Q: The target is a bacterial DUF167 domain-containing protein: MQKKISVAVKTGSKIEGYKILDDGTLKISIKERPVENKANEAVIRKIAEIYDTPKNKITIKTGLKSKNKIVVIDE

The starting binder is an antibody Fv, numbered sequentially along each chain: VH: EVQLVESGGGVVQPGRSLRLSCAASGFTLGEHAMHWVRQAPGKGLEWVAVILAGGGNKYYADSVKGRFTISRDNSKSTLYLQMNNLRAEDTAVYYCAREKDHEEDYRYGSDPGLLYWGQGTLVTVSS VL: QSVLTQPPSVSAAPGQKVTISCSGSSSLLGNGAVSWYQQLPGTAPKLLIYDSSKRPSGIPDRFSGSKSGTSATLGITGLQTGDEADYYCGTLDPRTMTFVFGGGTKLTVL

Modelled complex:
């Protein structure tokens, strides 16, 4: 069973956080700078925390180099 | 001013269907997540369903999945709850609710809460 | 019973302070925020607290909220007889995109 999540990422923030917008988009603010590997690793880690799921079940399906991503959680 | 007014409640027999309406004014219905919440007589609040803004993804409490359908007609500014195969435990006052607008501040997760509520409409399921 | 646990009742005298707790699992409250609702007899619920600690417009500052770990607390100071009501905590479960309420707490002002 897979869950698809639209994710909007704000990088380089002093304060980390998230919100789920009215349309279901997960908006995440992370401290990491927009260096793709570091930001993407942080996104996966935060999603794992928010959704209480192991990181190895989380895949960035589209948008590896974009602030707007589609993330899949395998359950 | 945001206003929500429910209607369509009444007495129905088990196994029958009923459709509730929630007339919305003071905002654009399709731009907001909209909820149904119910409360059985003398009991606590139970969340029932949400329809999200935009594309209108829908989510339901386990107790109503497969029986209830949330929907909306943006041109009529009206939210609906179609309730099929009603059971005695569905007896409750049904409220529609809208979330508070989200703040720009992101600290440790965000829950704007359900700020706007209607007055409710009573559904009684009895033989 | 409810996935968010509240005491069934609390009581205090007029002018006193009371707190109402709400606890849940780490998956619900560890990273999530809590909202609080007041329901006066015969009325619809009213939002008192959102984002765990913020008050919407029109809510007096004698109502306060906090959250630590998997426990959230509603505080009410300067109790008035008009505060007699049922109080609910609520939170969004992002895993299922469903909202959940606590079982409710009846506040009696003696």
């Amino acid at each position: 069973m897979q869950k698809k999540i639209s994710v909007a990422v704000k990088t380089g923030s002093k304060i980390e956080g998230y919100k789920i917008l009215d349309d279901g988009t997960l908006k995440i603010s992370i401290k990491e700078r927009p260096v793709e590997n570091k930001a993407n690793e942080a996104v996966i880690r935060k999603i794992a925390e928010i959704y209480d799921t192991p990181k190895n079940k989380i895949t960035i399906k589209t948008g590896l180099k974009s602030k707007n991503k589609i993330v899949v959680i395998d359950e | 001013e945001v206003q929500l007014v429910e209607s369509g409640g009444g007495v129905v027999q088990p196994g029958r269907s009923l459709r509730l309406s929630c007339a919305a004014s003071g905002f654009t219905l399709g731009e907001h997540a909209m909820h149904w919440v119910r409360q059985a007589p003398g009991k606590g609040l139970e969340w029932v369903a949400v329809i999200l803004a935009g594309g209108g993804n829908k989510y339901y409490a386990d107790s109503v999945k497969g029986r209830f359908t949330i929907s909306r007609d943006n041109s009529k500014s009206t939210l609906y709850l179609q309730m099929n195969n009603l059971r005695a435990e569905d007896t409750a006052v049904y409220y529609c609710a809208r979330e508070k607008d989200h703040e720009e501040d992101y600290r440790y997760g965000s829950d704007p809460g359900l700020l706007y509520w209607g007055q409710g409409t009573l559904v009684t399921v009895s033989s | 019973q409810s996935v968010l646990t509240q005491p069934p009742s609390v009581s205090a005298a007029p002018g006193q302070k009371v707190t109402i707790s709400c606890s849940g699992s780490s998956s619900l409250l560890g990273n999530g925020a809590v909202s609080w609702y007041q329901q006066l007899p015969g009325t619809a619920p009213k939002l008192l607290i959102y984002d765990s600690s913020k008050r919407p417009s029109g809510i007096p500052d004698r109502f306060s909220g906090s959250k630590s770990g998997t426990s959230a607390t509603l505080g009410i100071t300067g109790l008035q007889t008009g505060d007699e009501a049922d109080y609910y905590c609520g939170t969004l479960d992002p895993r299922t995109m469903t909202f959940v309420f606590g079982g409710g707490t009846k506040l009696t002002v003696l």

Where does it sit?

A: Its heavy-chain loops cover the target's Gly17 to Leu21 strand and the following Asp22 and Asp23. The light chain meets target Lys3, Tyr18, Ile20 and the helix end from Glu49 to Asp52. All structures and outcomes here are computed predictions, not measurements.

Q: What does heavy-chain Ala53Arg + Glu104Trp + Ser110Tyr do?

A: It is predicted to bind far worse, with no reliable pose. Ala53 in CDR-H2 fits against target Asp22 and Asp23, bonding backbone to backbone with Asp22. In CDR-H3, Ser110 bonds likewise with target Tyr18, and Glu104 grazes Lys19. Larger side chains may crowd these approaches, though none can be blamed individually.

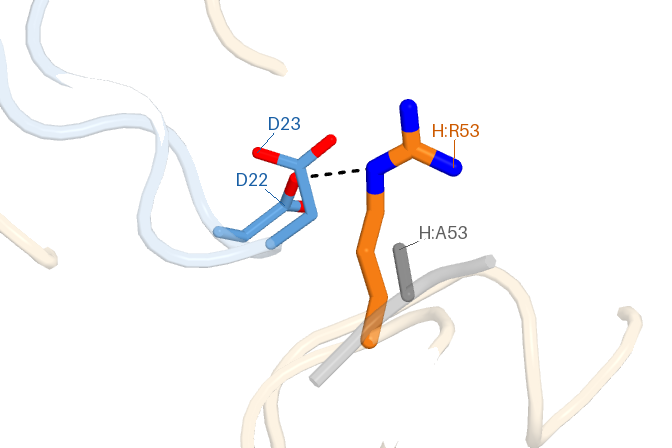
Heavy-chain Ala53Arg beside target Asp22 and Asp23, with the old side chain gray, the new one orange and target residues blue. Each close-up shows one of several predicted models, with close polar atoms joined by dashes; only those that persist from model to model count as bonds in the text.

Q: And heavy-chain Glu103Ile?

A: This mutant ranks far worse and has no dependable placement. Glu103 makes a backbone hydrogen bond to target Lys19. Isoleucine keeps the backbone, so the trouble may be its branched shape or the loss of negative charge near the lysine.

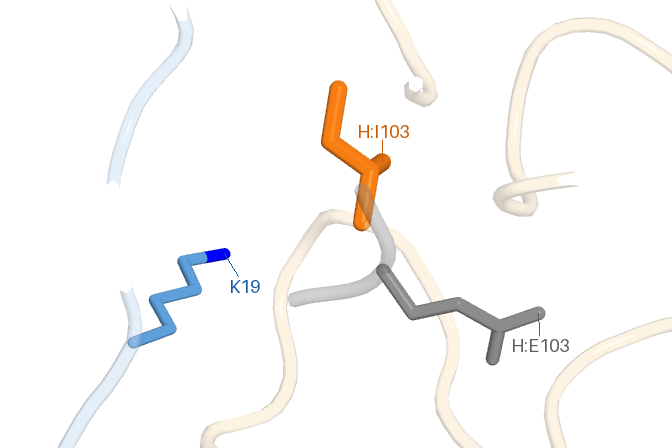
Heavy-chain Glu103Ile with target Lys19.

Q: What about light-chain Met97Glu?

A: The modelled interaction gets much weaker, and the pose becomes uncertain. Met97 in CDR-L3 rests on target Ile20, a hydrophobic surface that probably cannot compensate for burying a charge.

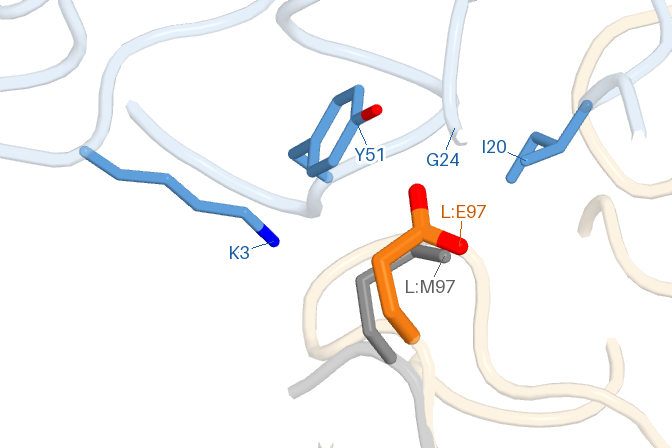
Light-chain Met97Glu, overlaid on the parent's pose, with target Lys3, Ile20 and Tyr51.

Q: How does heavy-chain Tyr106Trp + Arg107Pro + light-chain Asn31Tyr fare?

A: It is predicted to be very damaging, leaving no trustworthy pose. Heavy-chain Tyr106 lies across target Gly17, Tyr18, Lys19, Lys27 and Ser29, while Arg107 only skims the target. Light-chain Asn31 hydrogen-bonds with target Tyr18 and Glu49. Bigger rings could disturb either fit, and proline could distort CDR-H3.

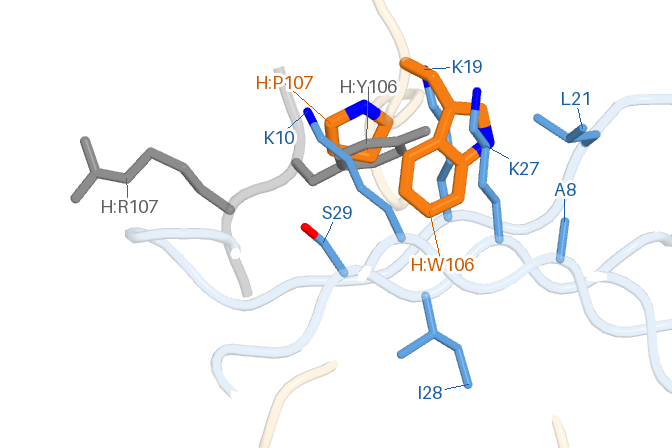
Heavy-chain Tyr106Trp + Arg107Pro, overlaid on the parent's pose, with target Lys19, Lys27 and Ser29.

Q: And light-chain Ser27Glu + Leu92Trp + Arg95Trp?

A: The ranking is far worse, and no convincing complex forms. Ser27 touches target Asp52, Leu92 touches Ile20, and Arg95 leans on Tyr51 with a backbone hydrogen bond to Lys3. Glutamate may repel Asp52, or the tryptophans may not fit.

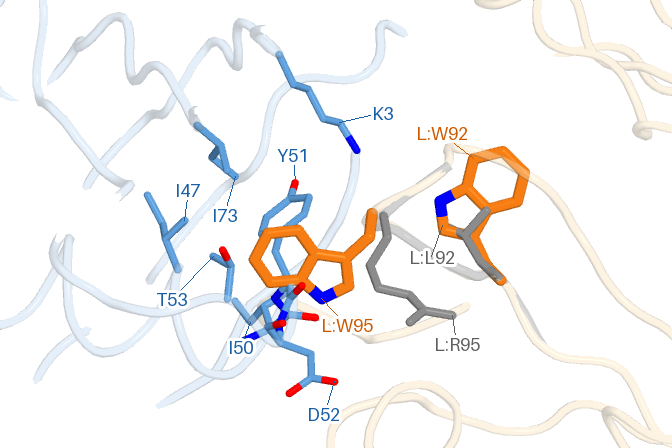
Light-chain Leu92Trp + Arg95Trp, overlaid on the parent's pose, with target Lys3, Ile50 and Tyr51.

Q: What happens with heavy-chain Gly55Gln?

A: It is predicted to bind better and becomes the parent. Neither residue at this CDR-H2 position keeps contact with the target. Elsewhere, heavy-chain Glu104 gains a salt bridge with target Lys27, so the benefit may be indirect.

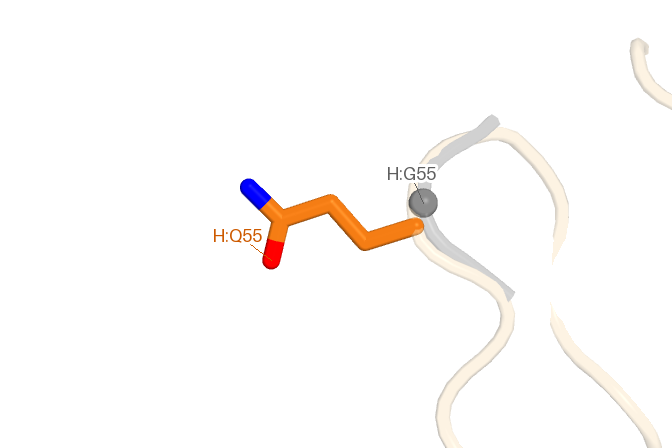
Heavy-chain Gly55Gln, with no target residue near enough to draw.

Q: How about heavy-chain Gly109Asp + Ser110Leu?

A: The modelled interaction weakens sharply, with no clear pose. Gly109 brushes target Tyr18, and Ser110 sits against Lys19. Both mutants that enlarge Ser110 fare badly, suggesting limited room, but each carries other mutations.

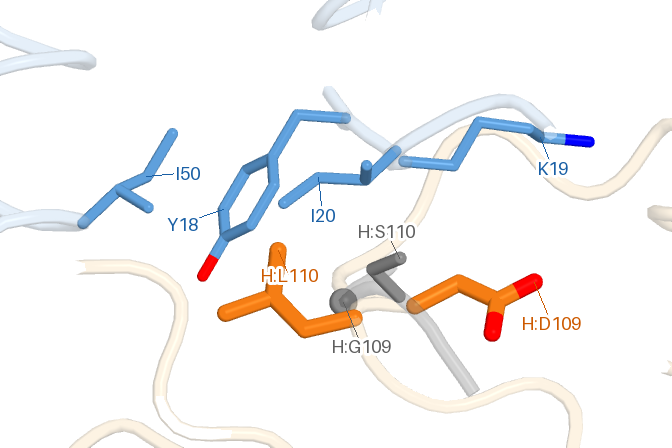
Heavy-chain Gly109Asp + Ser110Leu with target Tyr18, Lys19 and Ile20.

Q: What of heavy-chain Glu103Asp + Arg107Tyr + light-chain Ser27Ala?

A: The combination is predicted to be advantageous and is carried forward. Heavy-chain Asp103 keeps the backbone bond to target Lys19 and, unlike isoleucine, the negative charge. Tyr107, like the arginine, touches the target lightly around Gly17 and Tyr18, and light-chain Ala27 still meets Asp52. Heavy-chain His102 loses its hydrogen bond to target Asp22, and the Glu104 salt bridge goes too, so the contacts do not explain the gain.

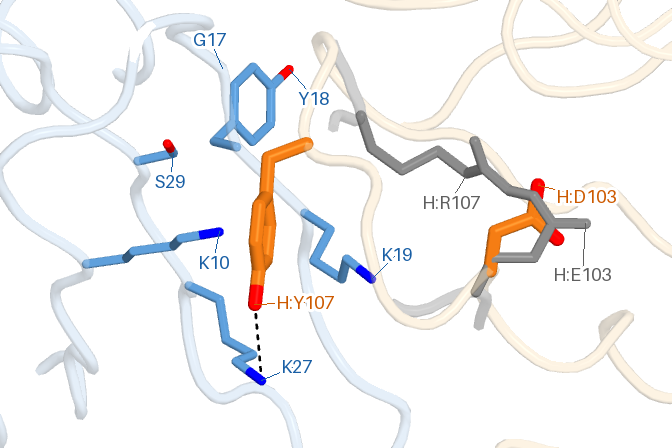
Heavy-chain Glu103Asp + Arg107Tyr with target Gly17, Tyr18 and Lys19.

Q: And heavy-chain Leu52Gly + light-chain Gly32Leu?

A: It ranks far worse than the parent, without a reliable pose. Heavy-chain Leu52 lies against target Asp23, and light-chain Gly32 just reaches Tyr18. One mutation removes a packing side chain, while the other adds bulk where there may be little space.

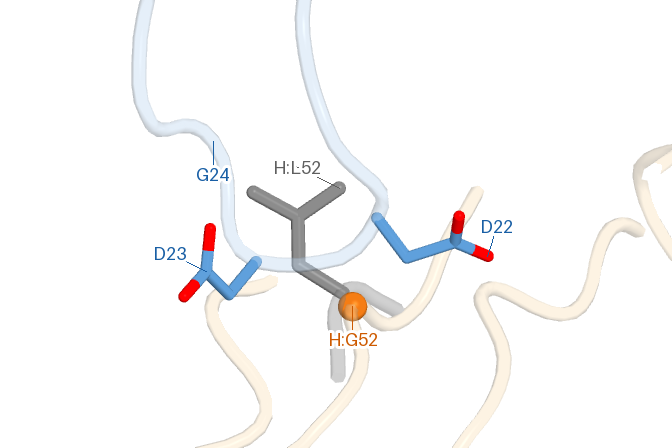
Heavy-chain Leu52Gly, overlaid on the parent's pose, with target Asp22, Asp23 and Gly24.

Q: What does heavy-chain Glu104Gly do?

A: Predicted binding is much worse. Both residues only graze target Lys19, and heavy-chain Asp105 even gains a backbone hydrogen bond to it, so the contacts offer little explanation. Glycine may loosen CDR-H3, or the acid may be missed near the target's lysines.

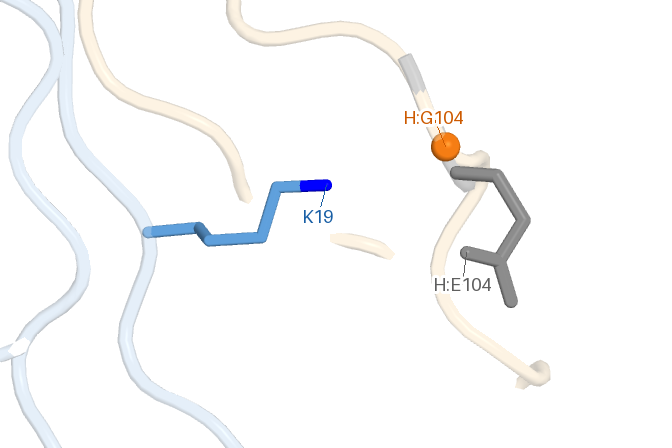
Heavy-chain Glu104Gly with target Lys19.

Q: How does heavy-chain His32Arg + light-chain Asn31His compare?

A: The modelled interaction gets stronger, making this the parent. In CDR-H1, His32 hardly reaches target Asp22, whereas the longer, positive arginine forms a salt bridge with it. Light-chain His31 rests on target Glu49, as the asparagine does. The bridge is the likelier cause, though neither mutation is tested alone.

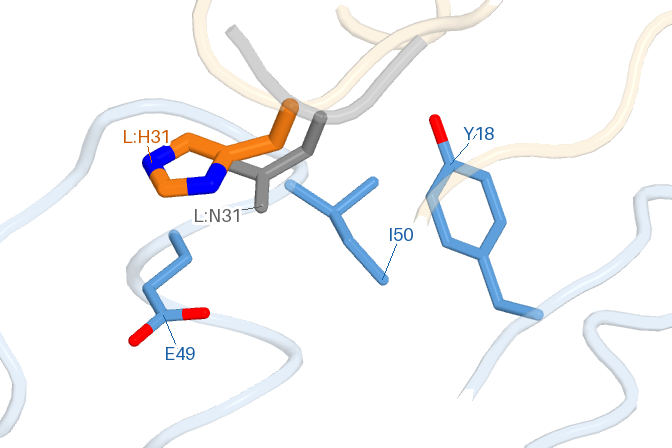
Light-chain Asn31His with target Tyr18, Glu49 and Ile50.

Q: And heavy-chain Leu52Gly by itself?

A: It is predicted to be highly damaging. The packing against target Asp23 disappears, leaving a faint touch on Asp22, and heavy-chain Glu104 loses a backbone hydrogen bond to target Lys19. Leucine's bulk seems to help seat the target's loop, and its loss could account for the earlier double mutant too.

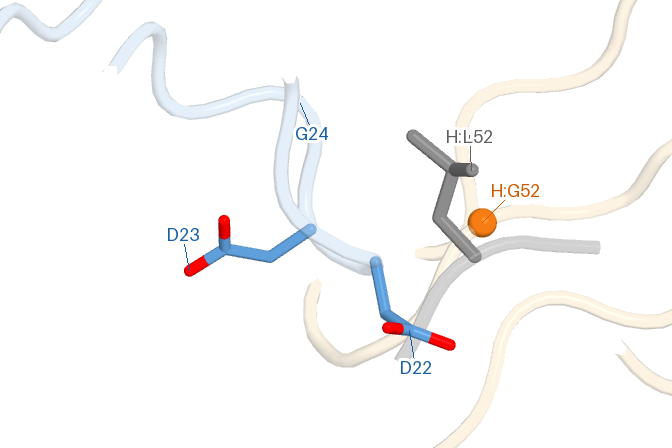
Heavy-chain Leu52Gly with target Asp22, Asp23 and Gly24.

Q: What about heavy-chain Ala33Val + Asp105Tyr?

A: This mutant ranks far worse, and its placement is uncertain. Ala33 presses on target Asp22 and hydrogen-bonds to it through the backbone, while Asp105 has a backbone bond to Lys19. Valine may crowd Asp22, or tyrosine may be too bulky beside the strand.

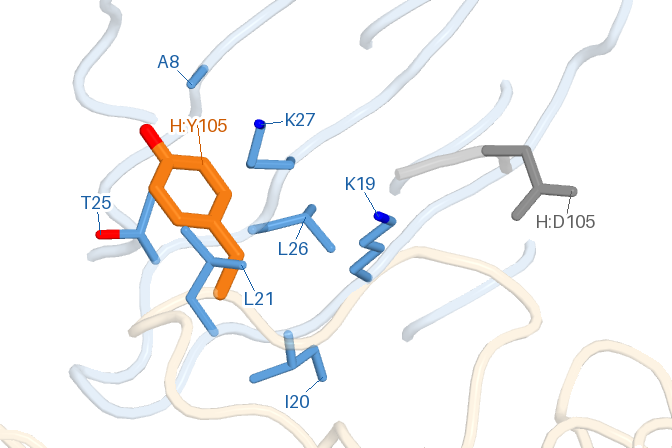
Heavy-chain Asp105Tyr, overlaid on the parent's pose, with target Lys19, Leu21 and Lys27.

Q: And heavy-chain Arg32Val + Tyr106Lys + Tyr107Thr?

A: It is predicted to bind far worse. Valine cannot make the salt bridge to target Asp22. Lys106 gives up the tyrosine's broad packing, perhaps repelled by target Lys19 and Lys27, and Thr107 loses the backbone bond that Tyr107 now makes with Tyr18. Heavy-chain His102 regains its bond to Asp22, but packing on target Asp22, Tyr51 and Asp52 is lost elsewhere.

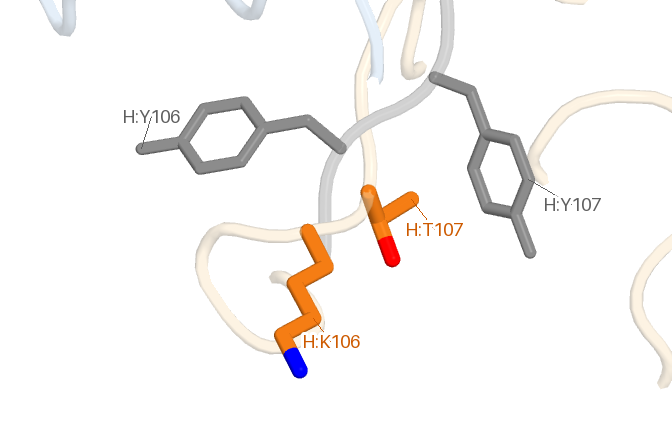
Heavy-chain Tyr106Lys + Tyr107Thr, with the parent overlaid on the mutant's pose and no target residue near enough to draw.

Q: How does heavy-chain Glu99Thr + Asp105Lys + light-chain Gly30Lys do?

A: It ranks better, and all three mutations are kept. Heavy-chain Glu99 puts a negative charge near target Asp22, whereas threonine offers it a hydrogen bond. Lys105 drops the backbone bond to target Lys19, and light-chain position 30 has no lasting contact either way. Relieving the repulsion is a plausible cause, though the lysines may contribute.

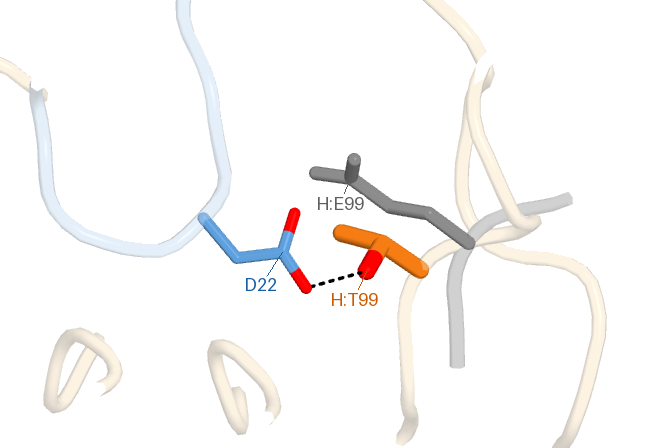
Heavy-chain Glu99Thr with target Asp22.

Q: Which design is best overall?

A: That last mutant, which ranks far better than the start and has a confidently predicted interface. It carries heavy-chain His32Arg + Gly55Gln + Glu99Thr + Glu103Asp + Asp105Lys + Arg107Tyr and light-chain Ser27Ala + Gly30Lys + Asn31His: VH: EVQLVESGGGVVQPGRSLRLSCAASGFTLGERAMHWVRQAPGKGLEWVAVILAGQGNKYYADSVKGRFTISRDNSKSTLYLQMNNLRAEDTAVYYCARTKDHDEKYYYGSDPGLLYWGQGTLVTVSS VL: QSVLTQPPSVSAAPGQKVTISCSGSSALLKHGAVSWYQQLPGTAPKLLIYDSSKRPSGIPDRFSGSKSGTSATLGITGLQTGDEADYYCGTLDPRTMTFVFGGGTKLTVL

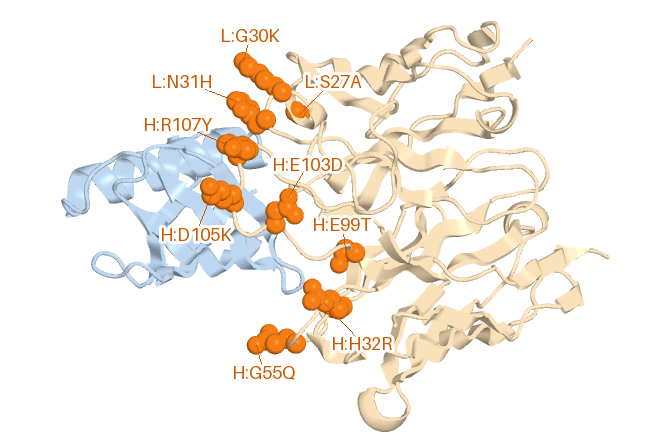
The final complex, with the target pale blue, the binder pale orange and side chains that differ from the start as orange spheres.

Q: What does this target want from a binder?

A: Around target Asp22 and Asp23, the predictions favor positive or hydrogen-bonding partners, heavy-chain Arg32 and Thr99, with small alanines at 33 and 53 and leucine's bulk at 52. Along the target's Gly17 to Leu21 strand, they favor heavy-chain His102, acids at 103 and 104, tyrosines at 106 to 108 and small residues at 109 and 110. Light-chain Leu92 and Met97 give target Ile20 hydrophobic cover, while Ala27, His31, Pro94 and Arg95 hold the helix end.

The predictions most clearly disfavor a charge at light-chain 97, isoleucine at heavy-chain 103 and glycine at heavy-chain 52 or 104, each seen alone. Combined mutations also suggest avoiding acids beside the target's aspartates and extra bulk where the two backbones meet.